Substitutions in a nanobody against a DUF3291 domain-containing protein

The target is a DUF3291 domain-containing protein from a Dehalococcoidia bacterium.

Target sequence: MPYHLAQYNIAWLAEPFESALYDDFREALDRINRLAEAASGFVWRHQTEDGNSTGVRVRDDDRILINFSVWEDVESLFNYTYRSGHVELFRKRTKWFSHEDTPYAVLWWIPAGTTPAVHEAEQRLALLKAAGPTAEAFTFKSRFPPPATDSL

Starting nanobody, numbered sequentially along the chain: QVQLQESGGGLVQAGGSLRLSCAASGGTSDLLTMAWFRQAPGKAREFAAGIDLIIGYTDYEDSVKGRFTISRDNAKNTMYLQMNSLKPEDTAVYYCAADRDILWFGFMFERNYDYWGKGTQVTVSS

Co-folded model of the target and the binder:
């Protein structure tokens, strides 16, 4: 496969991350990240020295957590998200996170073997917000195929 | 084209129950989220309950938790809202909504739903 799928999402904390509200979220992170790493079609996830992305700051906003990963294809990401133990986070999302009326997740294709940067991911999400789904920034419901490979 | 048709509204006394139905037709195989919104007289339309159609997780507005239950019959492409212990403040037009995306954090925002029914009136008398 000459291209892999990048996935980036943000979530807004309902309270400061140090709050006891997040004790069970922090306890689950290592398990959920190992589950992703073992999932079929997993390629890469963003992490700091702590093994996760909770220390990453975007937009100068300490309420925002990021999740950033690379997968072989859309179906691999979908199966991890909904058909694995990752669903534990989905069941509790309204406990931990506020709801915001703005796009929060974006997909795009990257050349296989490359590692995307958080600043690029933020630009892709901004593009999705400004222009809606395109081949450069899309969603599960508005999917785009990887770029043609005949010029490689 | 996806079309949504609500039914089951009507007049009921406080403390009573109603069951709303939303029948979906027209290319429904790609729907991933469905929800009920409600609009009381003179107010903005507000989220009441939602369900994802992959694993069946549900979410509810706080004022209806424990009284309302959302469910789906996949064989009939029909979503239900069982409303128990009804109060006068539940009086509203109830709208069925649906979308083809997974709405992790956008479940409660009407702008994320591409398909809408025309609504059914629920009136709860004291």
């Amino acid at each position: 496969m000459p291209y892999h799928l990048a996935q980036y999402n943000i979530a807004w904390l309902a309270e400061p991350f140090e709050s006891a509200l997040y004790d069970d979220f922090r306890e689950a992170l290592d398990r959920i990240n190992r589950l992703a790493e073992a999932a079929s079609g997993f390629v890469w996830r963003h992490q700091t020295e702590d093994g996760n992305s909770t220390g990453v700051r975007v937009r100068d906003d300490d309420r925002i957590l990021i999740n950033f990963s690379v997968w072989e294809d859309v179906e691999s990401l979908f199966n991890y998200t909904y058909r694995s133990g990752h669903v534990e986070l989905f069941r509790k999302r309204t406990k931990w996170f506020s709801h915001e009326d703005t796009p929060y997740a974006v997909l795009w294709w990257i050349p296989a073997g490359t590692t995307p940067a958080v600043h690029e991911a933020e630009q892709r999400l901004a593009l999705l917000k400004a222009a809606g789904p395109t081949a450069e920034a899309f969603t599960f419901k508005s999917r785009f195929p990887p770029p043609a490979t005949d010029s490689l | 084209q996806v079309q949504l048709q609500e039914s089951g509204g009507g007049l009921v006394q406080a403390g009573g129950s109603l069951r709303l139905s939303c029948a979906a037709s027209g290319g429904t195989s790609d729907l991933l989220t469905m929800a009920w919104f409600r609009q009381a007289p003179g107010k903005a339309r507000e989220f009441a309950a939602g369900i994802d159609l992959i694993i069946g997780y549900t979410d509810y507005e706080d004022s209806v938790k424990g009284r309302f239950t959302i469910s789906r019959d996949n064989a009939k492409n029909t979503m239900y809202l069982q409303m128990n212990s009804l109060k006068p403040e539940d009086t509203a037009v109830y709208y069925c909504a649906a979308d083809r995306d997974i709405l992790w954090f956008g479940f409660m925002f009407e702008r994320n739903y591409d398909y809408w029914g025309k609504g059914t009136q629920v009136t709860v008398s004291s």

All structures and binding outcomes here are computational predictions, and none has been measured.

The first variant changes binder aspartate 101 to tyrosine in CDR3. Its predicted interface is far less stable than that of the parent, meaning the best design so far. The aspartate rests against target Lys141, so losing a negative charge and adding a bulky ring could both hurt. The variant has no reliable pose in which to check this.

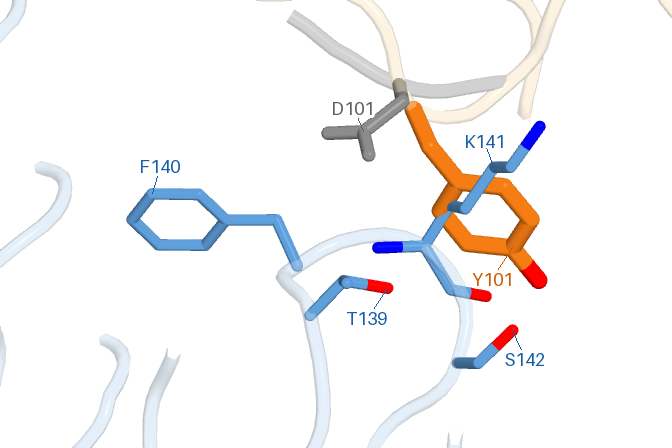
Binder aspartate 101 to tyrosine is overlaid on the parent's pose, with the old side chain gray, the new one orange and target Thr139, Phe140, Lys141 and Ser142 blue. These views use one predicted model apiece and draw its polar contacts as dashes; the text follows the consensus of the predictions, so the two can differ.

For binder aspartate 59 to glycine, tryptophan 104 to proline, phenylalanine 105 to tyrosine and phenylalanine 109 to isoleucine, the predicted verdict is strongly unfavorable. In the parent, Trp104 lies against target His86, Phe90, Arg93 and Tyr104, while binder Phe105 meets target Ala11, Phe97 and Tyr104. Disturbing this largely aromatic packing may be costly, but the new contacts are uncertain and no single substitution can be blamed.

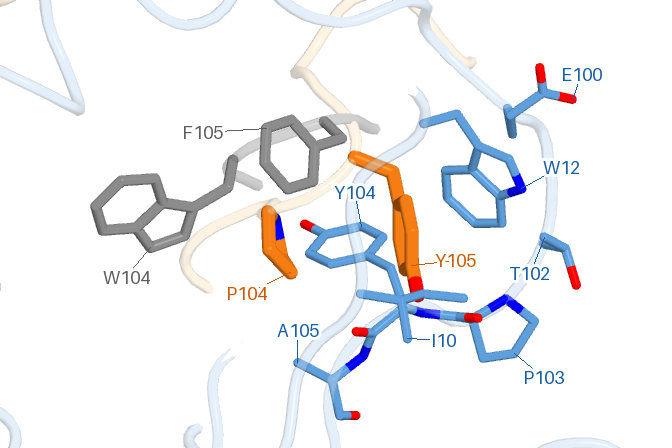
Binder phenylalanine 105 to tyrosine and tryptophan 104 to proline are overlaid on the parent's pose near target Trp12, Glu100 and Tyr104.

Once binder aspartate 101 goes to methionine, leucine 103 to isoleucine, phenylalanine 105 to valine and phenylalanine 109 to tryptophan, binding is expected to fall sharply. These CDR3 substitutions remove a charge beside target Lys141 and reshape several nonpolar side chains. Keeping a residue hydrophobic need not preserve its fit, though without a dependable pose the cause stays open.

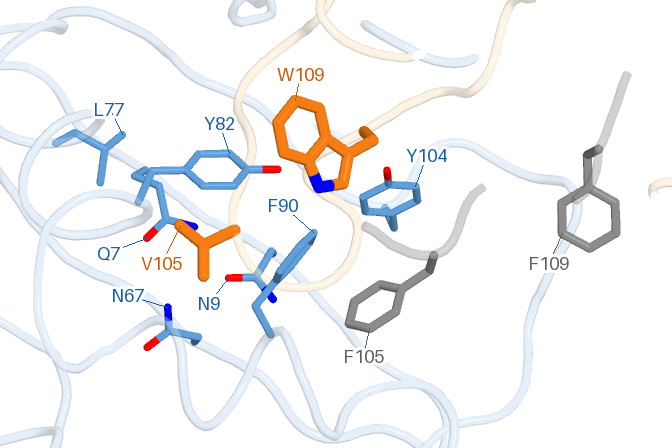
Binder phenylalanine 105 to valine and phenylalanine 109 to tryptophan are overlaid on the parent's pose with target Tyr82, Phe90 and Tyr104.

Binder phenylalanine 109 to glycine is flagged as making little difference to predicted affinity, and the parent stays. The ring lies along target His99, Glu100 and Asp101, whereas glycine only grazes His99. Elsewhere, binder Ile55 and Trp104 lose some packing, while binder Leu32 reaches target Phe140 and binder Tyr57 and Asp59 gain hydrogen bonds. The gains may offset the losses.

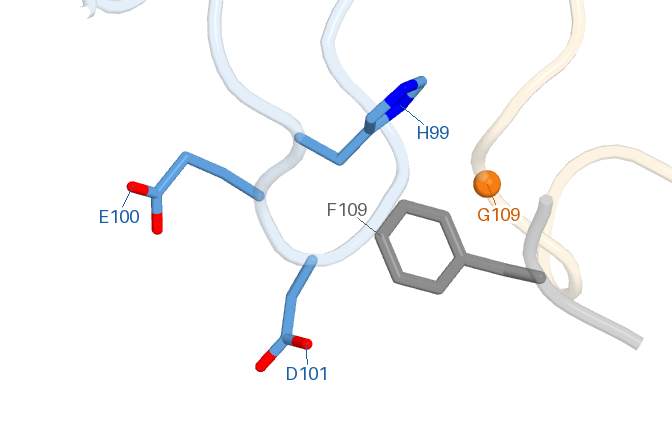
Binder phenylalanine 109 to glycine is shown beside target His99, Glu100 and Asp101.

What binder tryptophan 104 to aspartate produces is much weaker predicted binding. No trustworthy pose emerges, but a broad ring against target Phe90 and Tyr104 has become a small charged group. Aspartate covers less surface and is costly to remove from water, which probably outweighs any attraction to target Arg93.

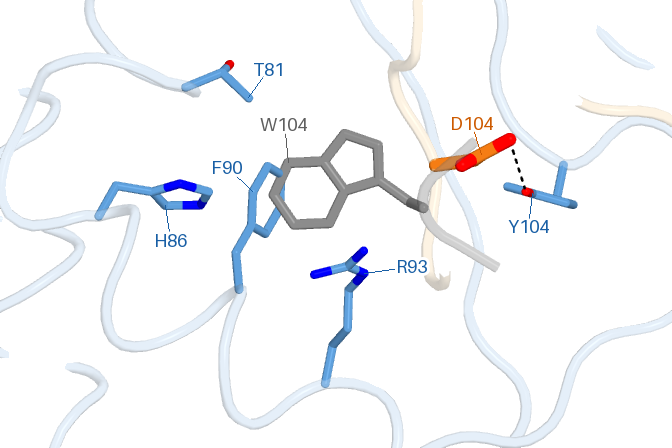
Binder tryptophan 104 to aspartate is shown with target His86, Phe90, Arg93 and Tyr104.

With the parent as the baseline, changing binder isoleucine 102 to phenylalanine, phenylalanine 107 to leucine and methionine 108 to alanine greatly lowers predicted affinity. The parent's Ile102 touches target Tyr82, its Met108 touches target His99, and its Phe107 skims target Arg93. Crowding at 102 or lost packing at 108 could contribute, but the variant cannot be placed reliably.

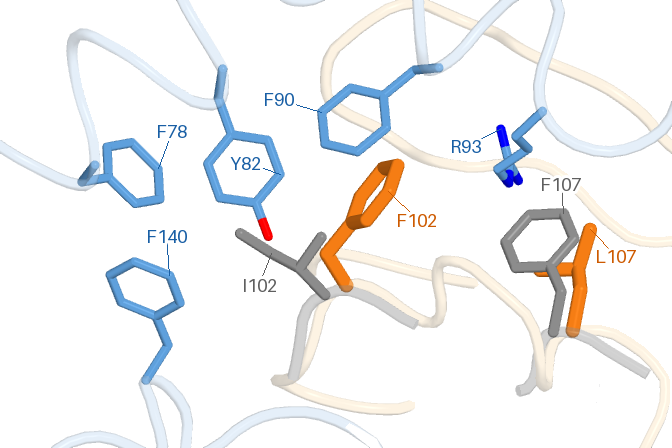
Binder isoleucine 102 to phenylalanine and phenylalanine 107 to leucine are shown with target Tyr82, Phe90 and Arg93.

The modelled interface after binder phenylalanine 109 to leucine is plausibly less stable. Leucine replaces the ring lying along target His99, Glu100 and Asp101, and its own placement is uncertain. Since glycine is tolerated here, losing the ring is not a sufficient reason, and the contacts leave this result unexplained.

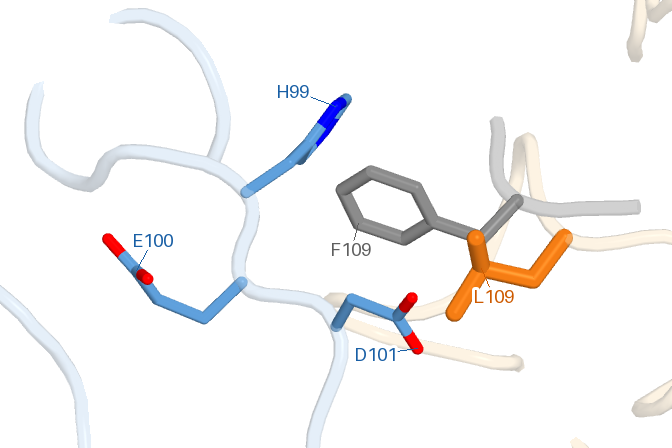
Binder phenylalanine 109 to leucine is shown beside target His99, Glu100 and Asp101.

For binder tryptophan 104 to valine, the computed verdict is strongly unfavorable, with no well-defined pose. Valine is nonpolar but probably too short to span target His86, Phe90, Arg93 and Tyr104. Together with the aspartate result, this suggests that the site depends on tryptophan's size and flat shape.

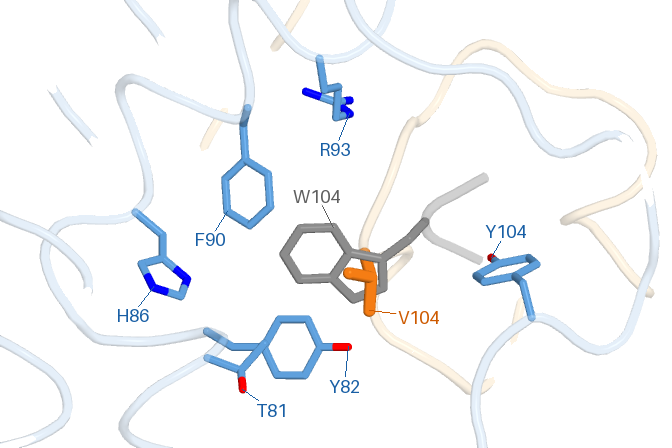
Binder tryptophan 104 to valine is shown with target His86, Phe90, Arg93 and Tyr104.

Once binder arginine 100 goes to proline, phenylalanine 105 to leucine and arginine 111 to lysine, binding is expected to drop far below the parent's. Proline restricts the CDR3 backbone, leucine alters the surface offered to target Phe97, and lysine may shift the salt bridge to target Asp101. The new contacts are unresolved, and these effects cannot be separated.

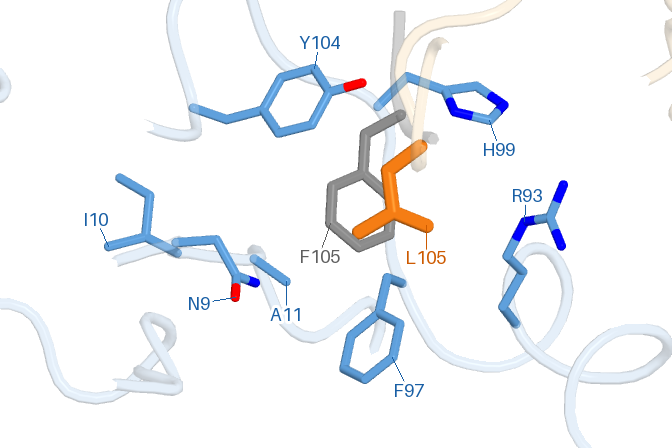
Binder phenylalanine 105 to leucine is shown with target Ala11, Phe97, His99 and Tyr104.

Binder glycine 106 to asparagine is flagged as a predicted affinity gain, and this variant becomes the parent. The asparagine only brushes target Glu100, Asp101 and Tyr104, but its CDR3 neighbors rearrange. The backbone of binder Ile102 gains a hydrogen bond to target Tyr104, binder Phe105 moves its backbone hydrogen bond from target His99 to Glu100, and binder Phe107 settles against target Thr94. Replacing a flexible glycine may help by favoring a better-fitting loop shape.

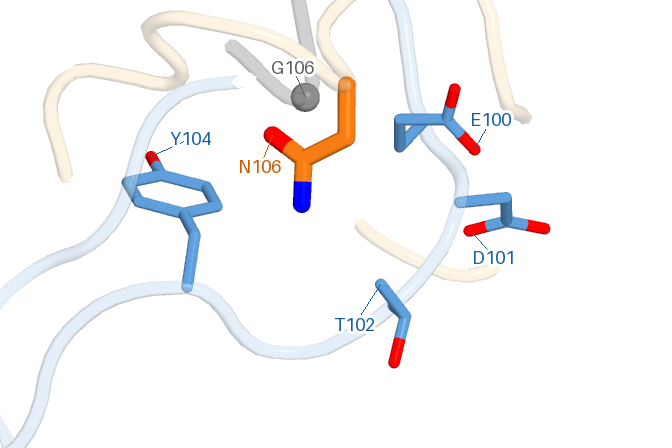
Binder glycine 106 to asparagine is shown with target Glu100, Asp101, Thr102 and Tyr104.

Together, binder leucine 103 to proline, phenylalanine 105 to leucine, methionine 108 to lysine and asparagine 112 to glutamine produce tighter predicted binding, and all are carried forward. Binder Pro103 makes a backbone hydrogen bond to target Arg93. Binder Leu105 keeps the ring's packing partners and adds target Trp12. Binder Lys108 has less contact with target His99 than methionine had, and position 112 trades a hydrogen bond to target Asp101 for a backbone one to target Lys141.

Outside CDR3, binder Leu32 gains packing against target Phe78 and Phe140, and binder Asp52 hydrogen-bonds to target Tyr82, while some packing on target Phe90 is lost. The credit belongs to the whole set. Leucine at 105 also appears in an earlier, much poorer variant, so the accompanying substitutions matter.

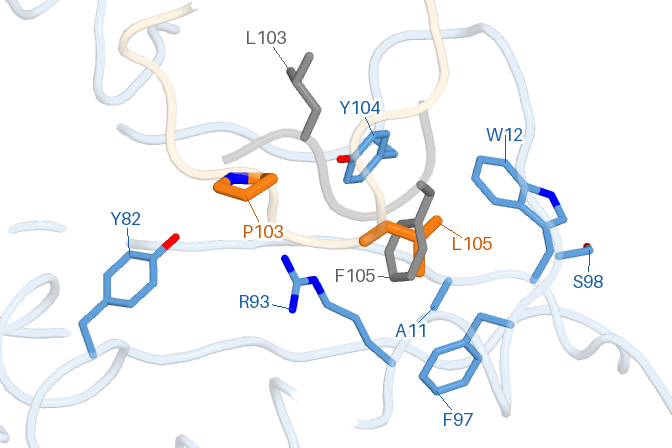
Binder phenylalanine 105 to leucine and leucine 103 to proline are shown with target Trp12, Arg93, Phe97 and Tyr104.

Against this new parent, changing binder tyrosine 57 to methionine, aspartate 101 to arginine and tryptophan 104 to methionine greatly lowers predicted affinity. The parent's Trp104 now sits among target Gln7, Leu77, Tyr104 and Ala105. The variant removes that ring, removes the hydroxyl at 57 that can bond to target Thr94, and puts a positive charge near target Lys141. Any of these could hurt, and the resulting pose is uncertain.

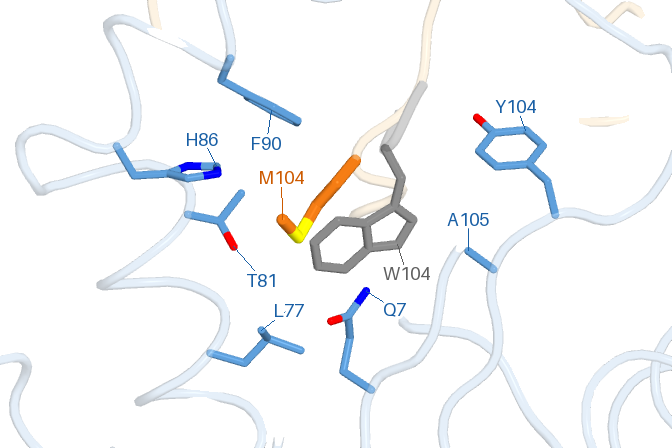
Binder tryptophan 104 to methionine is overlaid on the parent's pose among target Gln7, Leu77, Tyr104 and Ala105.

After binder aspartate 59 to glutamine, proline 103 to leucine, leucine 105 to phenylalanine and phenylalanine 109 to asparagine, the modelled interface is far less stable. Positions 103 and 105 revert to their starting residues, while the others alter side chains touching target Thr94 and His99. The loop may lose its improved fit, but no reliable pose confirms this, and the reversions are not tested alone.

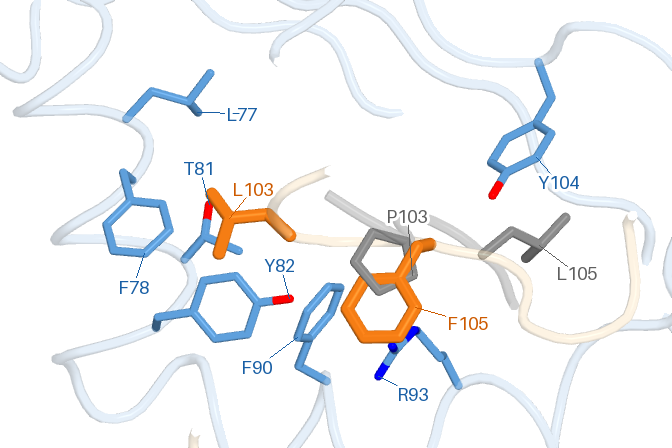
Binder leucine 105 to phenylalanine and proline 103 to leucine are overlaid on the parent's pose with target Tyr82, Arg93 and Tyr104.

For binder tyrosine 57 to phenylalanine, proline 103 to phenylalanine, leucine 105 to phenylalanine and glutamine 112 to glycine, the predicted verdict is strongly unfavorable. In the parent these positions hydrogen-bond to target Thr94, Arg93, Tyr104 and Lys141, respectively. The CDR3 bonds use the binder's backbone, so added bulk or flexibility could disturb them indirectly, although the variant's contacts cannot be assigned.

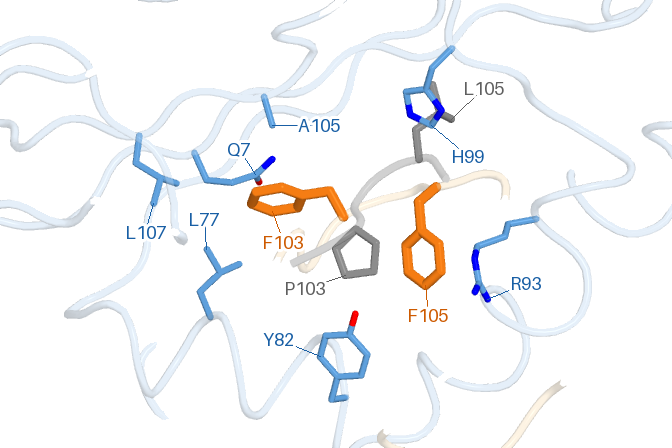
Binder leucine 105 to phenylalanine and proline 103 to phenylalanine are shown with target Leu77, Tyr82, Arg93 and His99.

Once binder tyrosine 57 goes to aspartate, arginine 100 to serine and arginine 111 to asparagine, binding is expected to increase, and this variant becomes the parent. In CDR2, binder Asp57 stays against target Arg91 and exchanges a hydrogen bond to target Thr94 for a salt bridge with target Arg93. An acidic side chain plausibly suits this arginine-bearing helix.

Binder Ser100, like the arginine it replaces, hardly meets the target. Position 111 gives up its salt bridge to target Asp101 and hydrogen-bonds to target Thr102. Binder Ile55 also regains target Phe90, and binder Phe109 adds target Thr102 and Tyr104, so the new salt bridge cannot take sole credit.

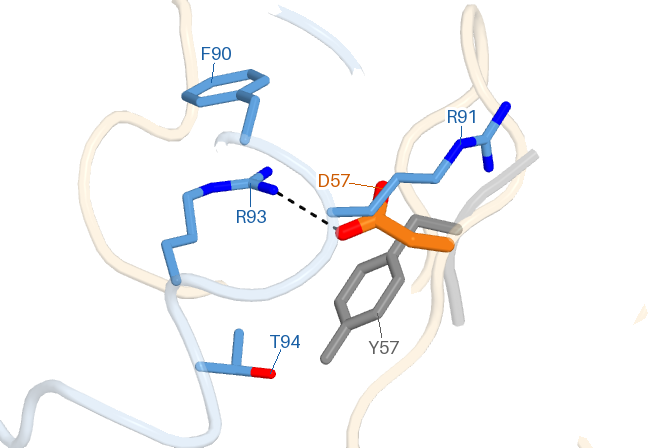
Binder tyrosine 57 to aspartate is shown with target Phe90, Arg91, Arg93 and Thr94.

With that parent as the baseline, changing binder isoleucine 54 to methionine, aspartate 57 to glutamine, tryptophan 104 to histidine and asparagine 106 to tyrosine sharply lowers predicted affinity. Glutamine cannot form the salt bridge to target Arg93, histidine is smaller and more polar than tryptophan, and tyrosine adds bulk near target His99. With the pose unresolved, each remains only a possible cause.

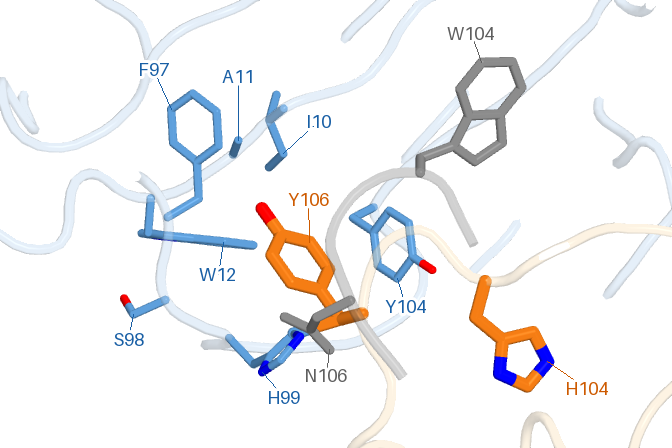
Binder asparagine 106 to tyrosine and tryptophan 104 to histidine are shown with target Trp12, Phe97, His99 and Tyr104.

The interface after binder aspartate 52 to proline, phenylalanine 107 to valine and asparagine 111 to isoleucine is predicted to be much less stable. The parent's Asp52 bonds to target Tyr82 and Arg93, and its Asn111 to target Thr102. Nonpolar side chains cannot replace those interactions, and valine may fall short of target Thr94. These are inferences from the parent, since the variant has no dependable pose.

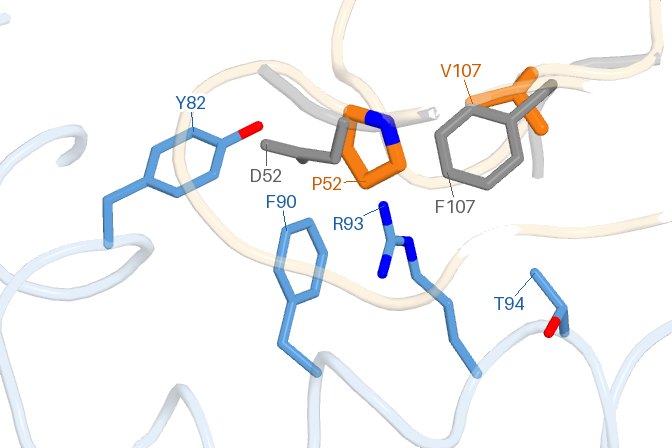
Binder aspartate 52 to proline and phenylalanine 107 to valine are overlaid on the parent's pose with target Tyr82, Phe90, Arg93 and Thr94.

For binder aspartate 99 to arginine, the computed verdict is strongly unfavorable. The aspartate forms a salt bridge with target Lys141, whereas arginine merely grazes target Tyr104. The change also reaches CDR2, where binder Asp57 switches its salt bridge from target Arg93 to Arg91 and binder Ile55 and Asp59 lose packing. Charge reversal beside the lysine is the likely trigger.

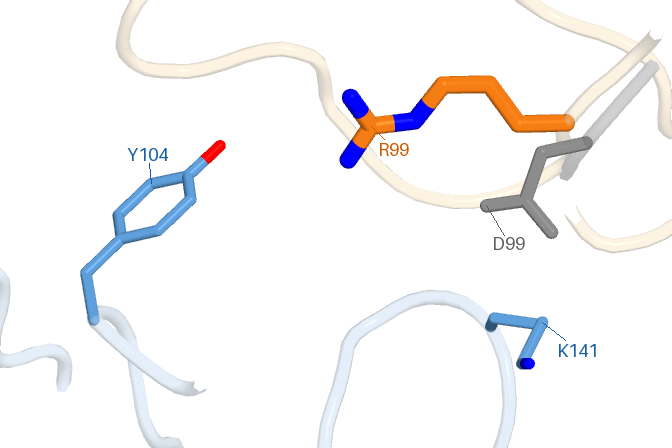
Binder aspartate 99 to arginine is shown with target Tyr104 and Lys141.

The best design overall carries Asp57, Ser100, Pro103, Leu105, Asn106, Lys108, Asn111 and Gln112. Its interface is modelled with confidence, and it is predicted to bind far better than the starting nanobody.

Final sequence: QVQLQESGGGLVQAGGSLRLSCAASGGTSDLLTMAWFRQAPGKAREFAAGIDLIIGDTDYEDSVKGRFTISRDNAKNTMYLQMNSLKPEDTAVYYCAADSDIPWLNFKFENQYDYWGKGTQVTVSS

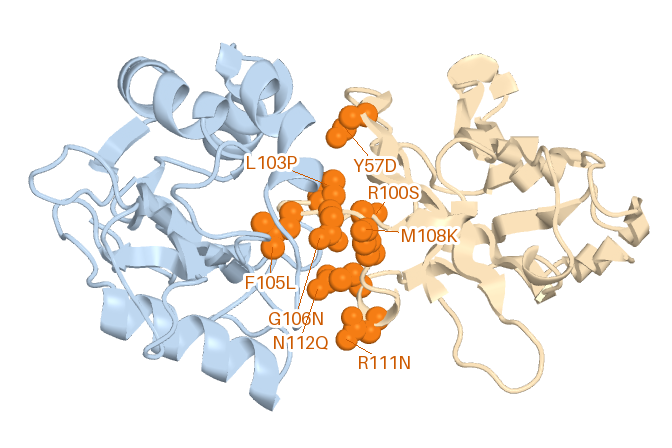
The final complex is shown with the target pale blue, the binder pale orange and the side chains that differ from the start as orange spheres.

The predictions favor a hydrophobic CDR3 center flanked by acidic residues. Binder Trp104 supplies a large ring against target Gln7, Leu77, Tyr104 and Ala105, and binder Leu105 fits against target Ala11, Trp12 and Phe97. Binder Leu32, Ile54, Ile55 and Ile102 add nonpolar cover over target Phe78, Tyr82, Phe90 and Phe140. Binder Asp99, Asp101 and Asp114 gather around target Lys141, while binder Asp52 and Asp57 pair with target Arg93.

They also favor asparagine over glycine at binder position 106, the only gain traced to a single substitution. The other retained changes are supported as groups. Binder position 109 tolerates glycine but not leucine in the starting design, so size alone is a poor guide there. The substitutions to avoid, by these predictions, are a smaller side chain in place of binder Trp104 and a bulky or positive one in place of binder Asp99 or Asp101.